# Minibinder mutations against an acetyl-CoA carboxylase subunit

The target is the carboxyl transferase beta subunit of acetyl-coenzyme A carboxylase from Pseudomonas fluorescens. Its binding site combines helices, loops and a strand, with hydrophobic side chains bordered by charged ones.

Target sequence: MSNWLVDKLIPSIMRSEVKKSSVPEGLWHKCPSCEAVLYRPELEKTLDVCPKCNHHMRIGARARIDIFLDAEGRAELGADLEPVDRLKFRDGKKYKDRLTAAQKQTGEKDALISMSGTLLGMPVVVSAFEFSFMGGSMGAIVGERFVRAANYALEKRCPMICFSASGGARMQEALISLMQMAKTSAVLARLREEGIPFISVLTDPVYGGVSASLAMLGDVIVAEPKALVGFAGPRVIEQTVREKLPEGFQRSEFLLEHGAIDMIISRQELRPRLGNLLAQLMGLPTPEFVAAPVEPIVVPPAPANL

Starting 73-residue minibinder: MSLLEIIMRNPELRRSYEEVAPEFSRRPSDDGMGRKLYRIFRFLLLMLEYGDMDPEEAIFFFRFIRQLLRESS

Computed backbone of the complex, before any changes:
Amino acid sequence: MSNWLVDKLIPSIMRSEVKKSSVPEGLWHKCPSCEAVLYRPELEKTLDVCPKCNHHMRIGARARIDIFLDAEGRAELGADLEPVDRLKFRDGKKYKDRLTAAQKQTGEKDALISMSGTLLGMPVVVSAFEFSFMGGSMGAIVGERFVRAANYALEKRCPMICFSASGGARMQEALISLMQMAKTSAVLARLREEGIPFISVLTDPVYGGVSASLAMLGDVIVAEPKALVGFAGPRVIEQTVREKLPEGFQRSEFLLEHGAIDMIISRQELRPRLGNLLAQLMGLPTPEFVAAPVEPIVVPPAPANL
Amino acid sequence: MSLLEIIMRNPELRRSYEEVAPEFSRRPSDDGMGRKLYRIFRFLLLMLEYGDMDPEEAIFFFRFIRQLLRESS
């Protein structure tokens, strides 16, 4: 005999949702900030920025690079580097198992991607954190890939740009993770000595040892609107201190107001704005940026069941 | 609690602050790495003031900044 509750509920739910799901799933997304129901192709044209409220949705490292670099002439740096469980760390799961899961989930070997290429024809090198890989945590491979990008910038005498999204040090690598702060800071000191620009781009979120090192060591520090940049984070503070924080605490606007960052640039403007800035810093002619015409997207009616 | 009160109430935090803060005054005004490290220092002070960073964490990072200042001579 079947469960009468299951028999009553399942047929009703199945009939209703099957008919209402004729639109392919994954075409609709609800903005986490304003709750607007967004058509995915429209959202992609705005680079995953909500067209209603300008909320900047989190994107992966490779999407960052695709938005920023010219499409041709890219080369990945340090792609063959893989993390090693030197300490045999365990916190309920083995580090090796956490690595395998993160690599499977993201398709990345570690939490930072470095690429050489051009920006509006200008040679550059970029690094971008992959937040989906263990919270974008900084371990030995993140540090080494960053240093290799900086060494490329030194060798080619081209600007370096880093897109940060990280929860901080990778605890599974313990003191090795903390040593990455010193390693990355040292190579950035060499860029400064050689007069090579380093631009830091803060994206949501940047915490811990990353915010206390490489992310704040830019010659120019740019942030996406409302990016959360701090050390422990406002949720932890409010649970611990039990005091009301200022509105917008640790958002990029708060940091700008307090002089911790230089500018806020929306994702859609970042490529032309940084292209102009870097040309000025390098003593080069202002590059031409021709925005492609944006064809209107026909937005179908949203599904009633969202 | 004010930032000054936080620093003055903890002897080890006060000591670490007093070891790093004067290092910035001894650098030339055109020292680009010194200016970057000063920005981090001010950011950490802001986080300490609002309770985002505790005194033991601040002590660690003040020592880290001091070491970087000395190495970038």

The binder engages this site through helices 3 and 4 and their connecting loop. All structures and binding changes are computed, and none is confirmed by measurement. Each variant mutates the template, the best binder so far, and is compared with it.

## 1. L37I/R42K

The predicted effect of L37I/R42K on binding is neutral. Both positions lie on helix 3. Residue 37 only grazes target Leu217 in either form, while Lys42 gives up arginine's marginal contact with target His258 and Gly259. These conservative changes seem to have little to disturb, and the template stays.

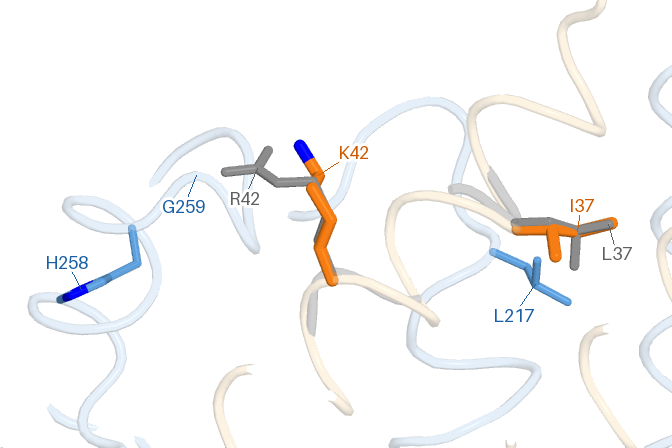
L37I/R42K near target Leu217, His258 and Gly259, with old side chains gray, new ones orange and target residues blue. These views use one predicted model apiece and draw its polar contacts as dashes; the text follows the consensus of the predictions, so the two can differ.

## 2. R39M

With R39M, predicted affinity worsens sharply. Arg39 on helix 3 lies against target Met216, Ile221 and Ala260 and forms a salt bridge with Asp262. Methionine cannot supply that charge pairing, a plausible cause, although the variant yields no reliable bound structure to inspect. It is discarded.

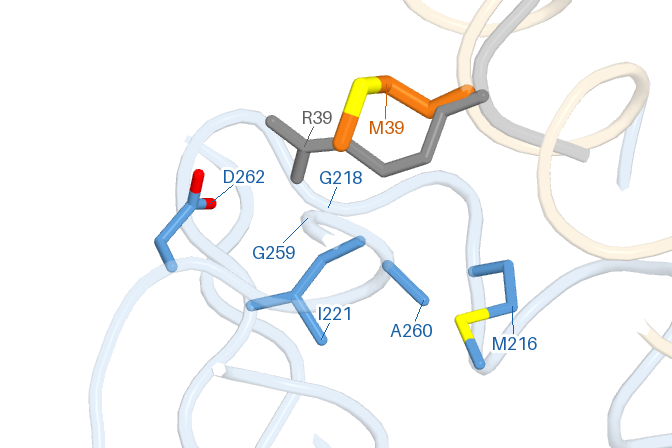
R39M with target Met216, Ile221, Ala260 and Asp262.

## 3. D52Y

Introducing D52Y is predicted to impair binding severely. In the binder's loop, Asp52 hydrogen-bonds to target Gln250 and the backbone of Phe231, Ala232 and Gly233. An aromatic ring may be too bulky for this polar niche, but the variant's placement is too uncertain to tell. Asp52 stays.

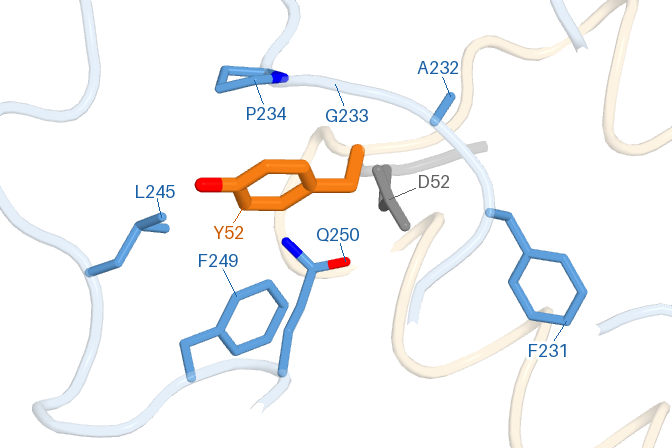
D52Y with target Phe231, Ala232, Gly233 and Gln250.

## 4. M53F

The modelled effect of M53F is unfavorable for binding. This loop residue touches target Phe231 before and after, but binder Ile40 loses target Ser213 and binder Met47 loses target Gly230. The rigid ring may shift the neighboring helix, and it is not retained.

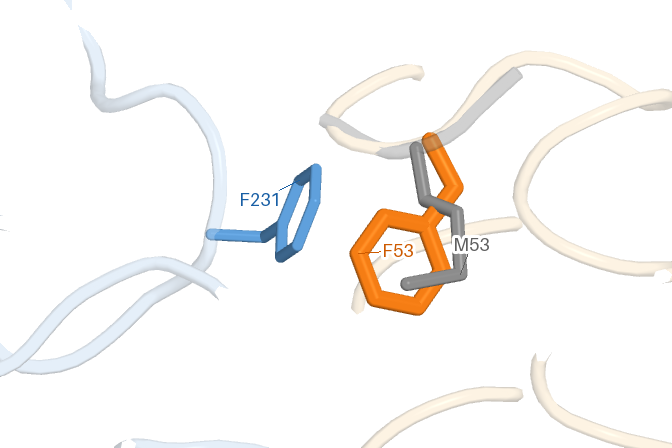
M53F beside target Phe231.

## 5. D52Q

The D52Q variant is predicted to perform worse than the template. Gln52 rests against target Ile237 and Phe249 but makes none of aspartate's hydrogen bonds. Polarity alone appears insufficient, perhaps because the longer side chain overshoots the target backbone. The template is unchanged.

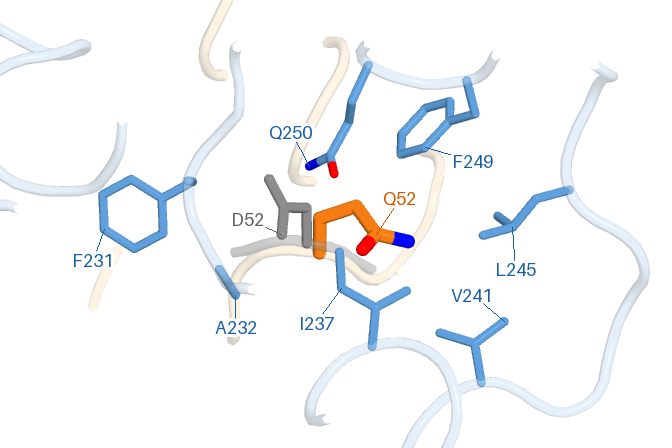
D52Q with target Phe231, Ala232, Ile237, Phe249 and Gln250.

## 6. L46A

The affinity of L46A is estimated to be far below the template's. Leu46 on helix 3 covers target Phe254 and His258, whereas alanine makes no lasting contact. Uncovering these rings probably sacrifices important hydrophobic burial, and leucine is kept.

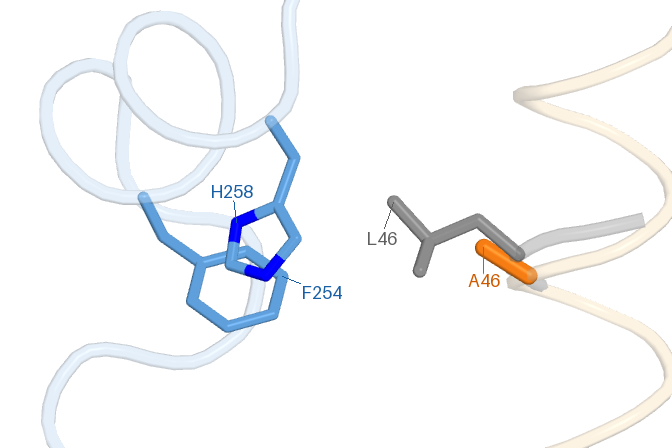
L46A opposite target Phe254 and His258.

## 7. D52S

The predicted effect of D52S is favorable. Ser52 preserves hydrogen bonds to target Gln250 and the backbone of Phe231 and Ala232, loses the one to Gly233, and adds a backbone-to-backbone bond with Ala232. Binder Phe43, Leu44 and Met47 gain contact with target Phe231, while contacts with Gly230 and Ser213 recede. A small hydroxyl may satisfy the niche without the cost of burying a charge. This variant becomes the template.

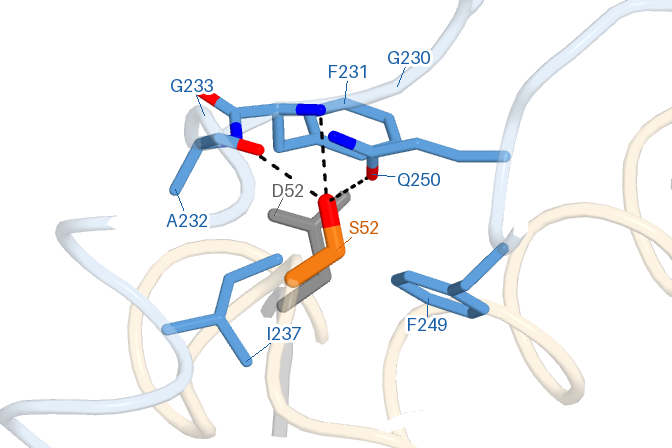
D52S with target Phe231, Ala232, Gly233, Ile237, Phe249 and Gln250.

## 8. R39H

With R39H, predicted affinity worsens. His39 still touches target Ile221 and Ala260, but a hydrogen bond replaces the salt bridge to Asp262. Binder Lys36 also loses its bond to the backbone of target Leu217. Shorter and mostly uncharged, histidine seems an incomplete substitute, so arginine remains.

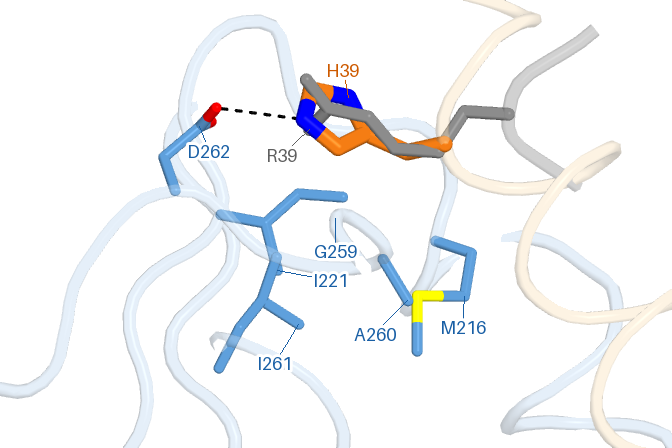
R39H with target Ile221, Ala260, Ile261 and Asp262.

## 9. I40K/F61Y

Together, I40K/F61Y are predicted to impair binding severely. Lys40 on helix 3 retains isoleucine's contacts with target Ala212, Met216 and Leu217 and hydrogen-bonds to the Ala212 backbone. Tyr61 on helix 4 keeps target Met181, Ala212 and Phe231 but loses Gly209. Burying a charge in a hydrophobic patch could be costly, though the mutations are not separated here. Neither is carried forward.

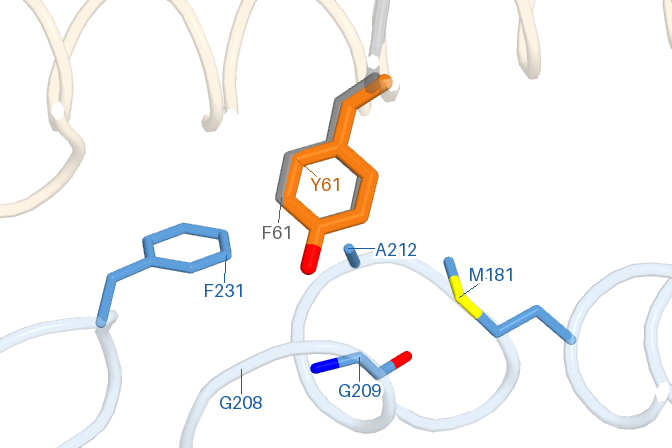
F61Y with target Met181, Gly209, Ala212 and Phe231.

## 10. I40L/M53L

The modelled effect of I40L/M53L is favorable for binding. Leu40 keeps target Ala212, Met216 and Leu217, and Leu53 keeps target Phe231. Elsewhere, binder Arg39 gains target Ile261 and a hydrogen bond to the Gly259 backbone, and binder Tyr50 gains target Phe254. Subtle changes in shape may seat helix 3 better, but neither mutation can be credited alone. Both enter the template.

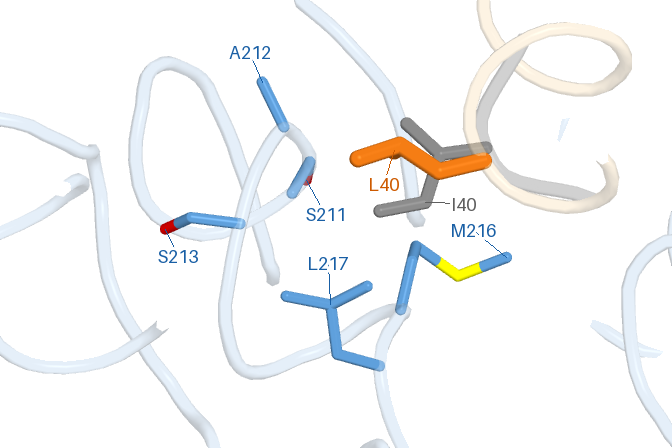
I40L with target Ala212, Met216 and Leu217.

## 11. S29P/E49K

The S29P/E49K variant is predicted to perform on par with the template. Neither loop position 29 nor position 49 on helix 3 holds a stable target contact before or after. That may explain the tolerance of a proline and a charge reversal. The template stands.

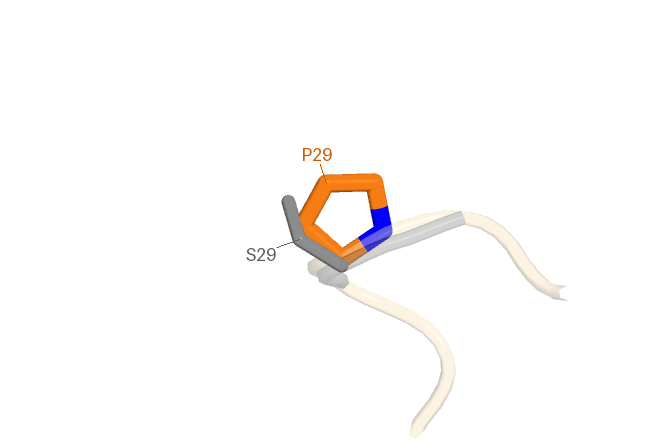
S29P, with no target residue near enough to be drawn.

## 12. L44M

The affinity of L44M is estimated to be close to the template's. On helix 3, methionine exchanges leucine's contact with target Phe231 for one with Ala212. One hydrophobic contact apparently offsets the other, and Leu44 stays.

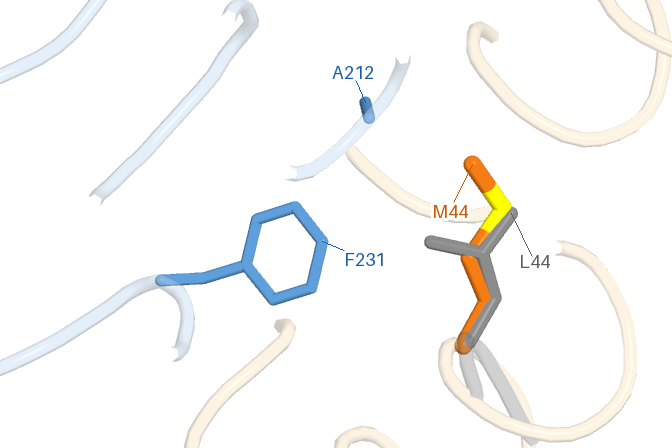
L44M with target Ala212 and Phe231.

## 13. L68Q

The predicted effect of L68Q is negligible. Both residues touch target Ser185 from helix 4, and that small polar partner seems to accept either chemistry. The mutation is not adopted.

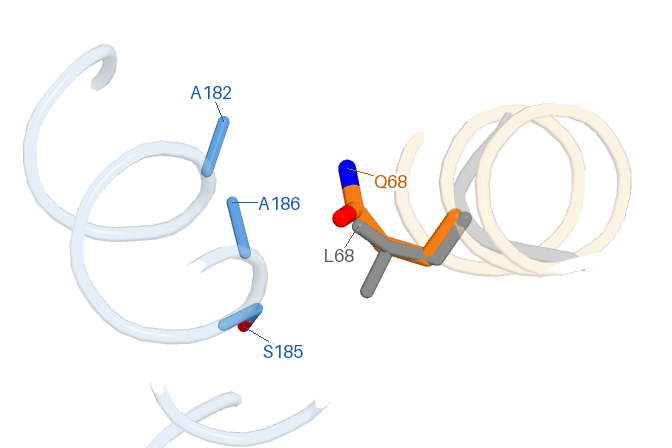
L68Q with target Ala182, Ser185 and Ala186.

## 14. K36Y/G51D

With K36Y/G51D, predicted affinity worsens. Lys36 on helix 3 forms a salt bridge with target Asp219 and a hydrogen bond to the Leu217 backbone. Tyrosine trades these for hydrogen bonds to target Arg192 and Asp219. In the loop, Asp51 presses against target Val241, which glycine only brushed. The lost charge pair or the carboxylate beside a nonpolar residue could be responsible, and both mutations are dropped.

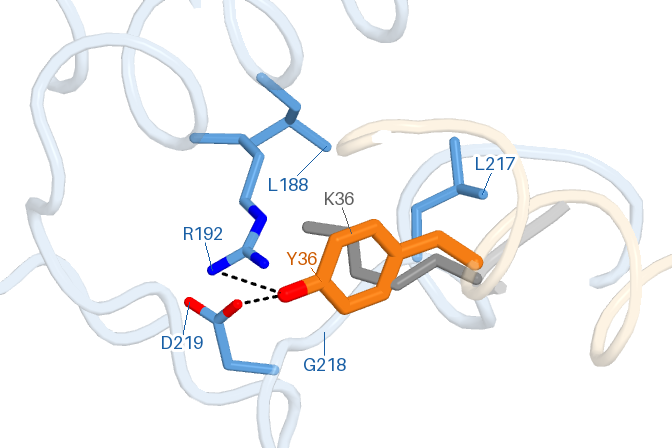
K36Y with target Arg192, Leu217 and Asp219.

## 15. M33F/F61Y

Introducing M33F/F61Y is predicted to leave binding about the same. Phe33 on helix 3 extends methionine's contact with target Ala189 to Leu188 and Arg192. Tyr61 keeps phenylalanine's partners and hydrogen-bonds to the backbone of target Gly209. Binder Arg39 loses target Ile221 and Ile261, possibly cancelling these gains, and the template remains. The tolerance of Tyr61 here suggests, without proving, that Lys40 was the liability in variant 9.

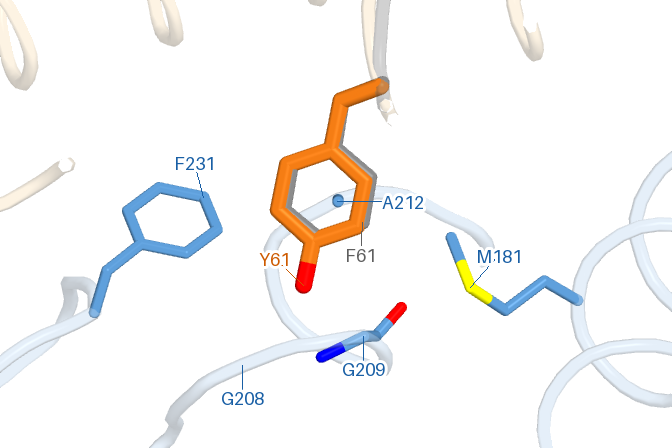
F61Y with target Met181, Gly208, Gly209, Ala212 and Phe231.

## 16. S52W/L53E

The modelled effect of S52W/L53E is strongly unfavorable for binding. Trp52 touches only target Ile237 and forfeits serine's hydrogen bonds, while Glu53 loses leucine's contact with target Phe231. The loop thus gives up both polar and hydrophobic attachments, although their shares in the outcome are unknown. Neither mutation is kept.

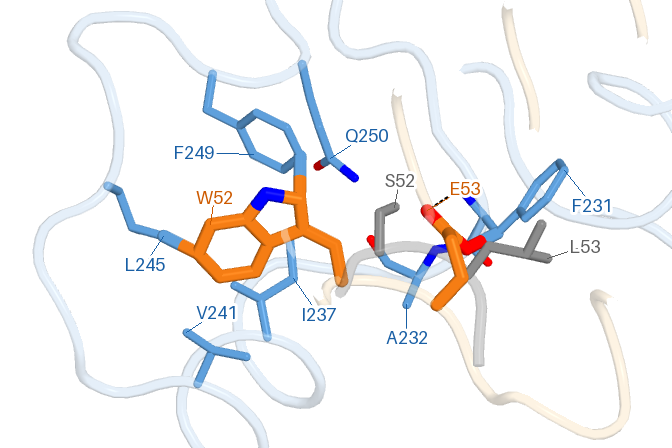
S52W/L53E with target Phe231, Ala232, Ile237, Phe249 and Gln250.

## Final design and target preferences

The best design is variant 10, which carries I40L/D52S/M53L. It is predicted to bind far better than the starting binder, with a confidently modelled interface.

Final sequence: MSLLEIIMRNPELRRSYEEVAPEFSRRPSDDGMGRKLYRLFRFLLLMLEYGSLDPEEAIFFFRFIRQLLRESS

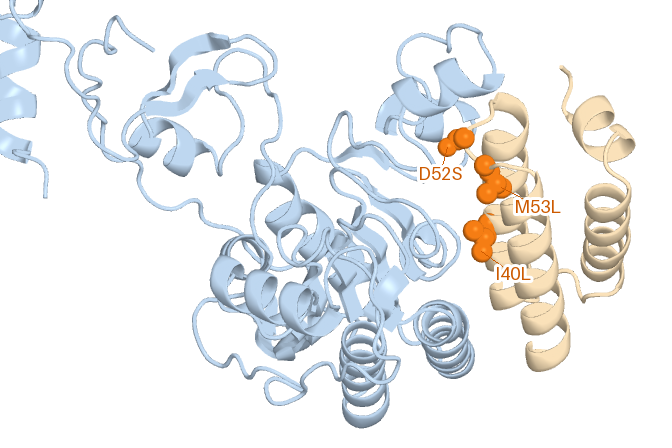
The final complex, with the target pale blue, the binder pale orange and the side chains that differ from the start as orange spheres.

The predictions favor a hydrophobic binder face held by a few precise polar contacts. Leu46 covers target Phe254 and His258, and the leucines at 40 and 53, favored as a pair, meet target Met216, Leu217 and Phe231. Binder Phe43, Met47, Tyr50 and Phe64 add packing but are not tested by mutation.

Position 39 prefers arginine, which pairs with target Asp262. Lys36 opposite target Asp219 also appears worth keeping, though it is changed only within a pair. Position 52 prefers a small hydrogen-bonding side chain, with serine the best of those tried against the backbone of target Phe231 and Ala232.

The models argue against long or bulky residues at 52, phenylalanine at 53, truncation at 46 and loss of the charge at 39. Less directly, they discourage charges at 40, 51 and 53. Positions 29, 33, 37, 42, 44, 49 and 68 appear to tolerate the substitutions tried, with no predicted gain.